# Editing a nanobody against an Allokutzneria anti-sigma factor antagonist

The starting design is a 117-residue nanobody that meets an anti-sigma factor antagonist from Allokutzneria with CDR2, CDR3 and part of its framework. All structures and binding outcomes here are computed; none is measured.

Target sequence: MSVDPLTVTARAEDDRWLVAFSGPVDLATRAPFTAALDRAAERGERAVVLDLTAVTFMGSTALWGLVRLHQRLREQNRDLRLVAAHDAVLLPLRVTGLDAEFAVTAP

Starting design: QVQLQESGGGLVEAGGSLRLSCLGSGLIRSFNAIGWFRQAPGKEREFVASIFWPGDGTNYADSVKGRFTISRDNAKNTVYLQMSSLKPEDTAVYYCAGLDDSNTPVWGQGTQVTVSS

In silico complex, binder last:
Amino acid sequence: MSVDPLTVTARAEDDRWLVAFSGPVDLATRAPFTAALDRAAERGERAVVLDLTAVTFMGSTALWGLVRLHQRLREQNRDLRLVAAHDAVLLPLRVTGLDAEFAVTAP
Amino acid sequence: QVQLQESGGGLVEAGGSLRLSCLGSGLIRSFNAIGWFRQAPGKEREFVASIFWPGDGTNYADSVKGRFTISRDNAKNTVYLQMSSLKPEDTAVYYCAGLDDSNTPVWGQGTQVTVSS
């Protein structure tokens, strides 16, 4: 394998859908990332929490996925929270100003 | 390593317009995203606008929505910030910043925009 895979786990907890990612989010892993976001949007929980603390790289197509998820959840009157600590996630969010659009918390 | 250079700053009257350019020393599309930031005297640097690939997603700070437009021209290897309806509060040094394909930040040197009342 030429790159590390993206692993995804998800669970319901109270009125939250929790999704944890590990590995890179890039062109090669775009499909499982997008599928996880689509599943979250199809759920009914009041909030979606994305745990990005184990993400090692986040490309611009991932940013598009987050923007689209956020828009879908807002239309459904549901909340999005990102949990992040690594510069691989925080710097892309800051350069695009999306850190101000999303609820981003430390773990 | 691609470098970024801003240009187009200057003095303009309130209500006027300016277009800032962010030129890359290499291919600008090798970045995942380009953002514009500004810093006024005595204030922290703040986000203004961004454009990200593919599909040219854009994001704007609330204070500039409807007045500023970010765009790119790959043939000219340039990202633009078109600023309209300028206010004295827009006075700042404007910086472009990008994330290369390894998500390493690259900053320009800045260009001064001064809006007189």
């Amino acid at each position: 394998m030429s790159v590390d895979p993206l692993t995804v786990t998800a669970r319901a907890e109270d009125d939250r859908w929790l999704v944890a990612f590990s590995g890179p989010v890039d062109l090669a892993t775009r499909a499982p990332f997008t599928a996880a976001l689509d599943r979250a949007a199809e759920r009914g929980e009041r909030a979606v929490v994305l745990d990005l603390t184990a993400v090692t790289f986040m490309g611009s197509t991932a940013l598009w996925g987050l923007v689209r998820l956020h828009q879908r959840l807002r239309e459904q009157n549901r909340d999005l929270r990102l949990v992040a600590a690594h510069d691989a996630v925080l710097l892309p969010l800051r350069v695009t100003g999306l850190d101000a659009e999303f609820a981003v918390t430390a773990p | 390593q691609v470098q970024l250079q801003e240009s187009g700053g200057g003095l303009v009257e309130a209500g006027g317009s300016l277009r800032l350019s962010c030129l890359g020393s290499g291919l600008i599309r090798s970045f995942n995203a380009i953002g514009w930031f500004r810093q006024a005297p005595g204030k922290e640097r703040e986000f203004v606008a961004s454009i990200f690939w593919p599909g040219d997603g854009t994001n704007y700070a609330d204070s500039v929505k409807g007045r500023f437009t970010i765009s790119r021209d790959n043939a000219k290897n340039t990202v633009y910030l078109q600023m309209s309806s300028l206010k004295p509060e827009d006075t700042a040094v404007y910086y472009c910043a990008g994330l290369d394909d390894s998500n390493t930040p690259v900053w320009g040197q800045g260009t001064q925009v001064t809006v007189s009342s």

Numbering runs sequentially along each chain and follows no antibody scheme.

The binder's framework F37 rests on target V95, and its F47 on target T96 and G97. In CDR2, S50 hydrogen-bonds to the backbone of target T96, and N59 to that of T96 and G97. Binder F52 lies against target S60, L63, W64 and T96, while the backbones of binder W53 and P54 hydrogen-bond to target S60 and W64, respectively. From CDR3, L99 and P105 cover the target's hydrophobic helix around L91, and N103 reaches the target loop at F57 and M58.

Each round edits the incumbent, the best design so far, and is compared with it.

## Round 1: N103K

N103K is predicted to be strongly deleterious. In the incumbent, this CDR3 asparagine leans on target F57 and hydrogen-bonds to the backbone of target M58. The variant cannot be placed reliably on the target, perhaps because lysine is too long to keep that bond. The edit is dropped.

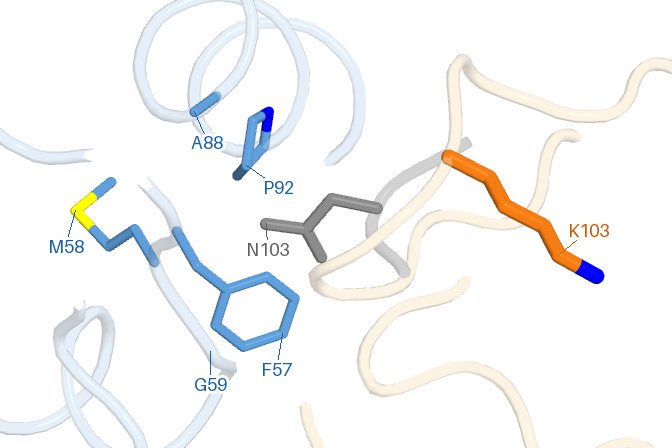
N103K laid onto the incumbent's pose, with the old side chain in gray, the new one in orange, and target residues including F57 and M58 in blue. The close-ups each come from a single predicted structure, whose polar contacts are dashed; the text follows the consensus of the predictions, so the two can differ.

## Round 2: P54A

With P54A in CDR2, predicted affinity is essentially unchanged. The proline's backbone bond to target W64 gives way to alanine contacts with target S60 and T61, and binder W53 loses its bond to S60. The new packing may offset the lost bonds. The incumbent stays.

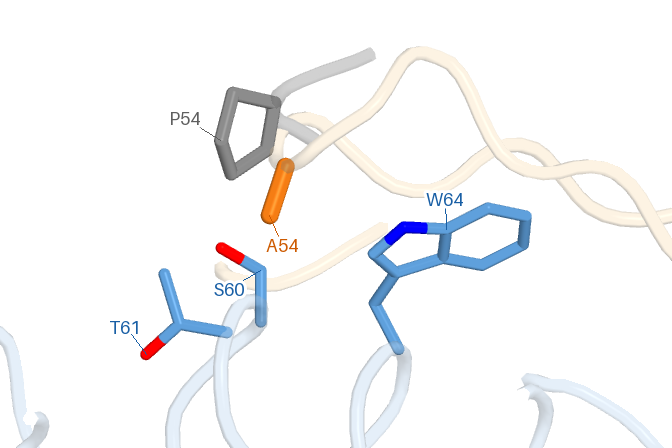
P54A beside target S60, T61 and W64.

## Round 3: G55V

G55V is predicted to be neutral. The CDR2 glycine only grazes target W64, whereas valine settles against it, and binder F52 gains contact with target V67. However, binder P54 loses its bond to W64, which may cancel the added hydrophobic contact. The edit is not kept.

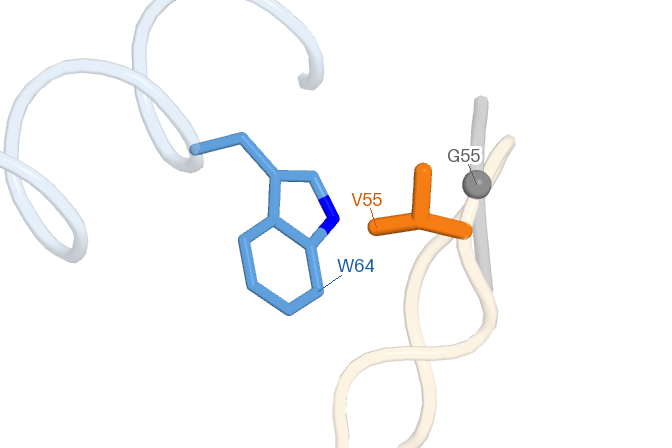
G55V next to target W64.

## Round 4: N32D, W53M and D56G

When N32D, W53M and D56G are combined, predicted affinity decreases sharply. In the incumbent, CDR1's N32 brushes target F57, G59 and S60, while in CDR2, W53 bonds to S60 through its backbone and D56 skims target W64. The variant has no dependable binding mode. Removing a large ring and adding a flexible glycine could loosen CDR2, but no edit can be singled out, and all are discarded.

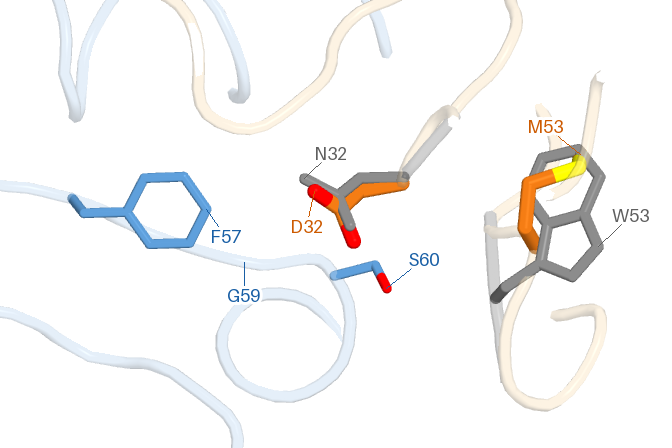
N32D and W53M laid onto the incumbent's pose near target F57, G59 and S60.

## Round 5: P54V

P54V is predicted to be highly deleterious, and the incumbent stands. Proline supplies a backbone bond to target W64, while the valine variant has no trustworthy placement. Since alanine is tolerated, losing the proline ring is an unlikely explanation by itself. A branched, nonpolar side chain may fit poorly beside target S60 and T61.

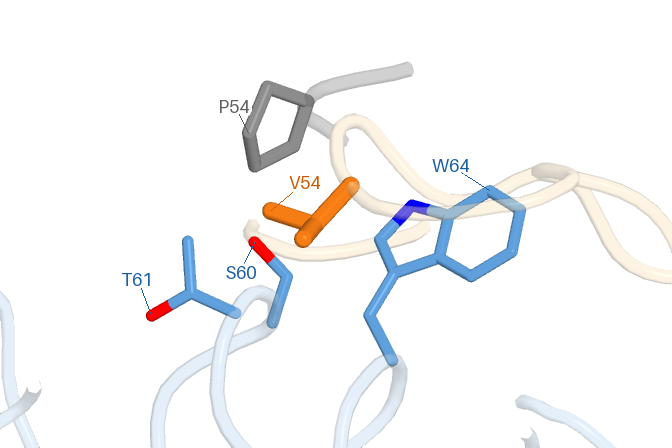
P54V laid onto the incumbent's pose by target S60, T61 and W64.

## Round 6: P54M

Predicted affinity decreases steeply with P54M, which is set aside. The incumbent's bond from this position to target W64 has no identifiable replacement, as the modelled complex is uncertain. Methionine is flexible and unbranched at its base, so the trouble it shares with valine may be nonpolar bulk next to the target's hydroxyl groups.

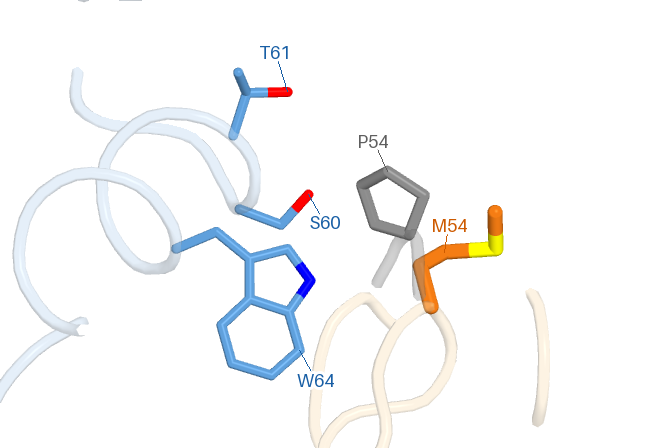
P54M with target S60, T61 and W64.

## Round 7: F52K, W53F and G98A

Together, F52K, W53F and G98A are predicted to be severely deleterious. Binder F52 normally covers target S60, L63, W64 and T96, binder W53 bonds to S60, and binder G98 in CDR3 lies at the fringe of target V95. No convincing complex emerges after the edits. Burying a lysine charge on a largely hydrophobic patch is a plausible cause, though it is not tested alone. None is retained.

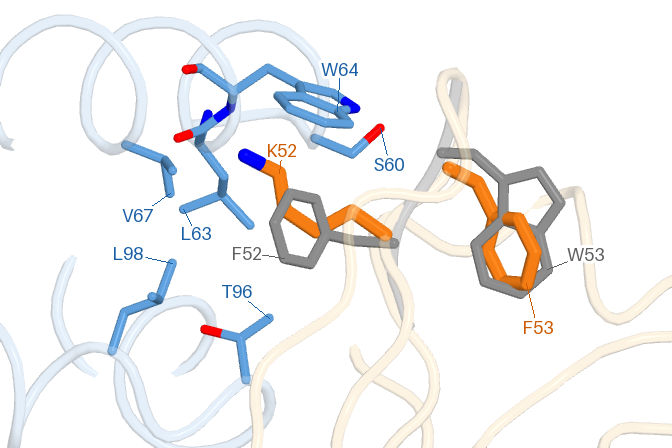
F52K and W53F laid onto the incumbent's pose, facing target S60, L63, W64 and T96.

## Round 8: F52I, G57Y and D101P

With F52I, G57Y and D101P, predicted affinity increases. Isoleucine at binder position 52 stays hydrophobic but keeps only the contact with target T96. At binder position 57, also in CDR2, a glycine that skims target W64 becomes a tyrosine lying against both W64 and V67. CDR3 position 101 remains marginal to target F57, and binder N59 loses contact with target L98.

The tyrosine ring may take over coverage of W64 from the phenylalanine, although credit belongs to the set. This variant becomes the incumbent.

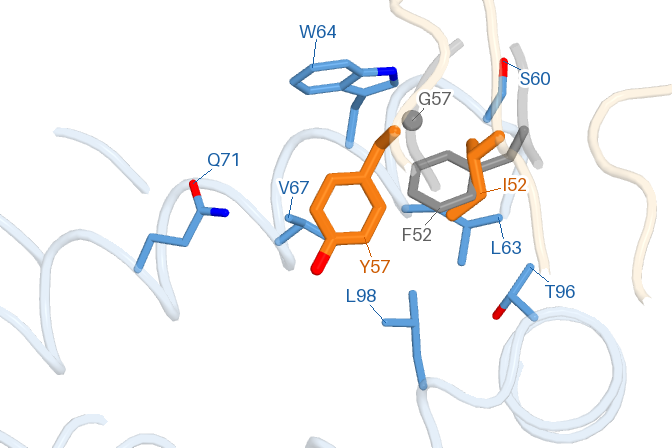
F52I and G57Y against target residues including L63, W64, V67 and T96.

## Round 9: A33E and G55K

The pair A33E and G55K is predicted to be very deleterious. Binder A33 in CDR1 lightly touches target T96, and binder G55 does the same at target W64. The variant's position on the target is unresolved. Either long, charged side chain might crowd a spot that offers little to balance its charge. Both edits are dropped.

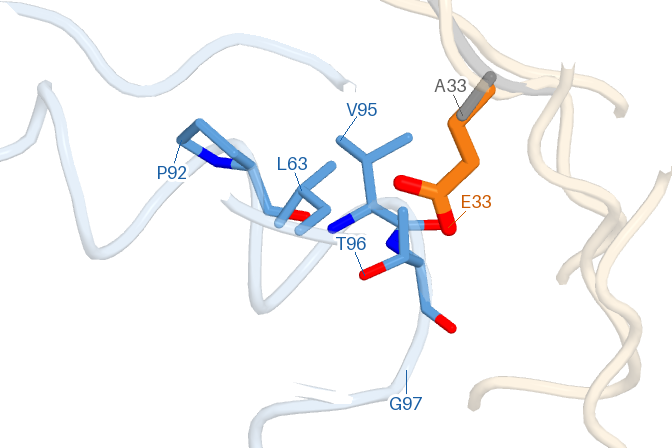
A33E laid onto the incumbent's pose near target L63, V95 and T96.

## Round 10: L99P and S102G

L99P and S102G in CDR3 bring a large decrease in predicted affinity. The leucine sits against target P92 and V95, and the serine is peripheral to target F57. The variant's contacts are too uncertain to interpret. Proline may shorten the hydrophobic reach and bend the loop, and glycine may loosen it, but their effects cannot be separated. The incumbent is unchanged.

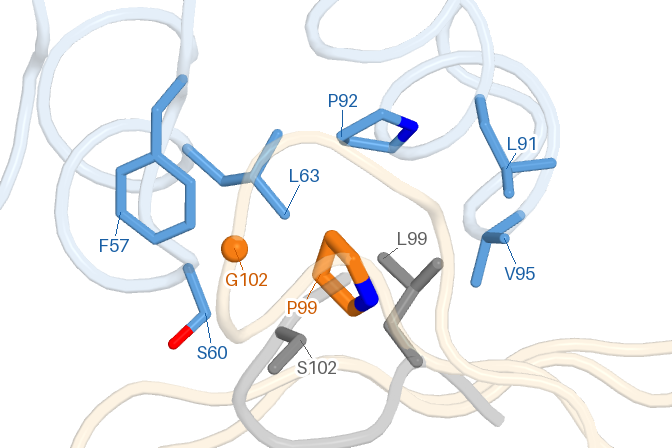
L99P and S102G near target F57, L91, P92 and V95.

## Round 11: P54E

P54E is predicted to be strongly beneficial. In this incumbent, the proline makes only glancing contact with target W64. Glutamate forms a salt bridge with target R30, hydrogen-bonds to target T61 and fits against S60, T61 and W64. Binder I52 also picks up target S60.

The site seems to accept a longer side chain whose tip can engage its polar groups, which would explain why glutamate differs from valine and methionine. Those and alanine were tried before the round 8 edits, however, so the comparison is imperfect. P54E is carried forward.

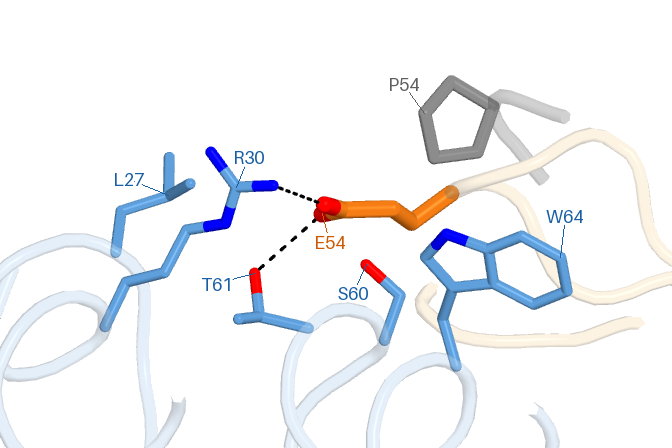
P54E among target R30, S60, T61 and W64.

## Round 12: G35R

For G35R, predicted affinity decreases drastically. This CDR1 glycine is just within reach of target V95, and with arginine there the binder finds no credible placement. The lack of a side chain may be what lets the target helix come close. Glycine stays.

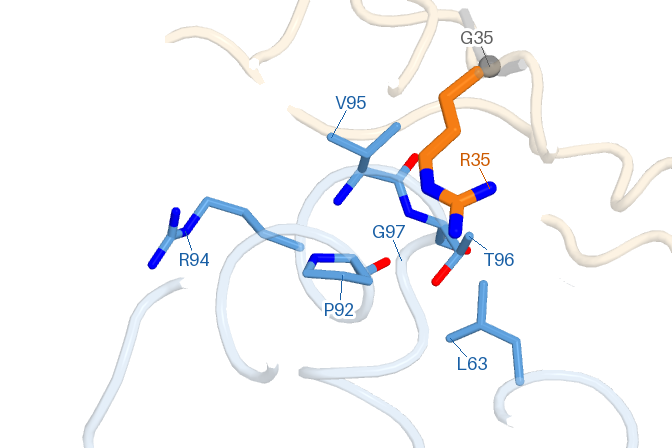
G35R laid onto the incumbent's pose beside target R94, V95 and T96.

## Round 13: Y57E and N103L

Combining Y57E with N103L is predicted to be markedly deleterious, and neither is adopted. Binder Y57 covers target W64 and V67, while binder N103 touches target F57 and bonds to the M58 backbone. The variant yields no reliable complex. Glutamate puts charge on a hydrophobic patch, and leucine, like lysine in round 1, lacks asparagine's short polar amide. Either could account for the loss.

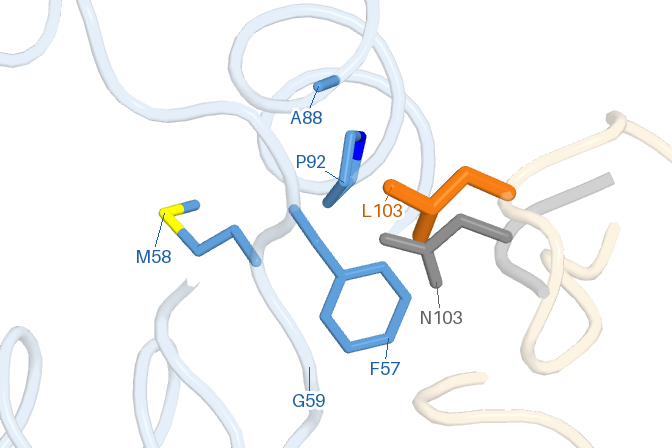
N103L near target F57, M58 and A88.

## Round 14: G35L

A large decrease in predicted affinity follows G35L. Glycine's faint contact with target V95 is replaced by an uncertain binding mode, although leucine would seem a natural partner for valine. With arginine also disfavored, lack of room is a likelier explanation than charge. The incumbent remains.

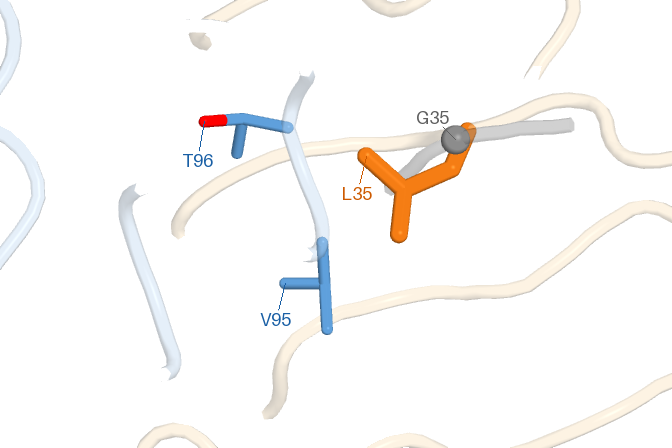
G35L beside target V95 and T96.

## Round 15: N32D and P105V

N32D with P105V is predicted to be beneficial. Binder N32 by now rests on target G59 and S60 and bonds to the S60 backbone, and aspartate preserves all of this. In CDR3, valine keeps proline's contact with target L91 and adds V95. Binder N103 gains target A88, while binder L99 lets go of V95.

Better hydrophobic packing may help, as may a negative charge near the start of a target helix, but neither edit is isolated. N32D also appears in round 4, so its effect depends on context or the loss there arises from the other edits. Both edits enter the incumbent.

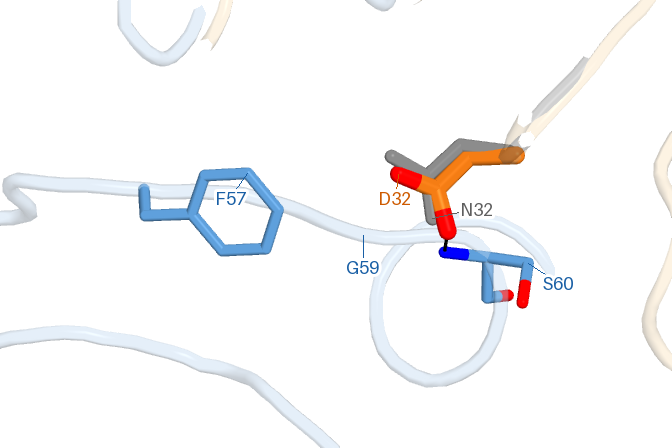
N32D with target F57, G59 and S60.

## Round 16: I34V

I34V leaves predicted affinity about where it is. Neither isoleucine nor valine at this CDR1 position makes lasting contact with the target, so trimming a methyl group probably matters little. The edit is not kept.

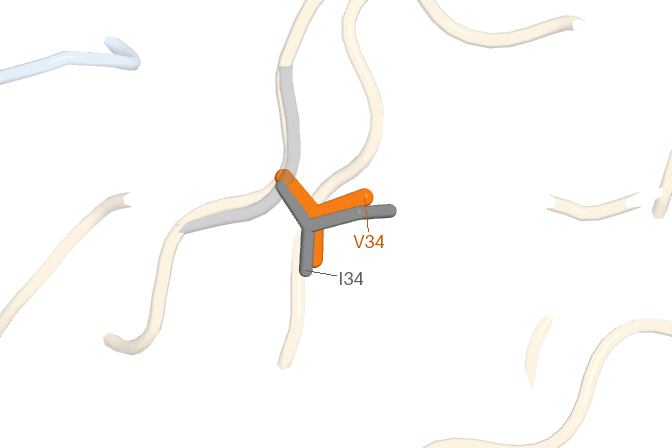
I34V, with no target residue close enough to be drawn.

## The resulting design

The best design overall comes from round 15 and carries N32D, F52I, P54E, G57Y, D101P and P105V. Its interface is modelled with confidence, and its predicted affinity is far higher than that of the starting design.

Final design: QVQLQESGGGLVEAGGSLRLSCLGSGLIRSFDAIGWFRQAPGKEREFVASIIWEGDYTNYADSVKGRFTISRDNAKNTVYLQMSSLKPEDTAVYYCAGLDPSNTVVWGQGTQVTVSS

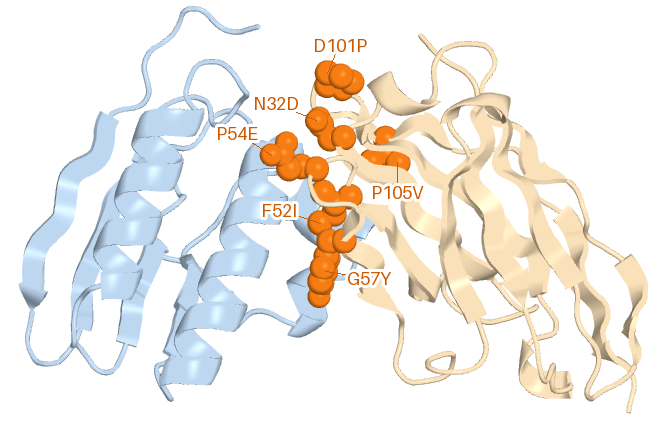
The whole final complex, with the target in pale blue, the binder in pale orange and side chains that differ from the start as orange spheres.

## What this target wants from a binder

The predictions favor hydrophobic cover on the target's helices. Binder F37, F47, L99 and V105 share the surface spanning target L91, P92, V95, T96 and G97. Binder I52 covers target S60, L63 and T96, and the aromatic Y57 covers target W64 and V67. The support for I52, Y57 and V105 comes only from combined edits.

Around these patches, the predictions favor well-placed polar groups. The clearest case is glutamate at binder position 54, paired with target R30 and T61. Binder D32 bonds to the target backbone at S60, and binder S50 and N59 secure it around T96 and G97. Asparagine remains the preferred residue at binder position 103, beside target F57 and A88.

The predictions disfavor bulk in place of binder G35, valine or methionine at binder position 54, and lysine at 103. More tentatively, since the edits come in groups, they argue against charges at binder positions 33, 52, 55 and 57, proline at 99 and leucine at 103.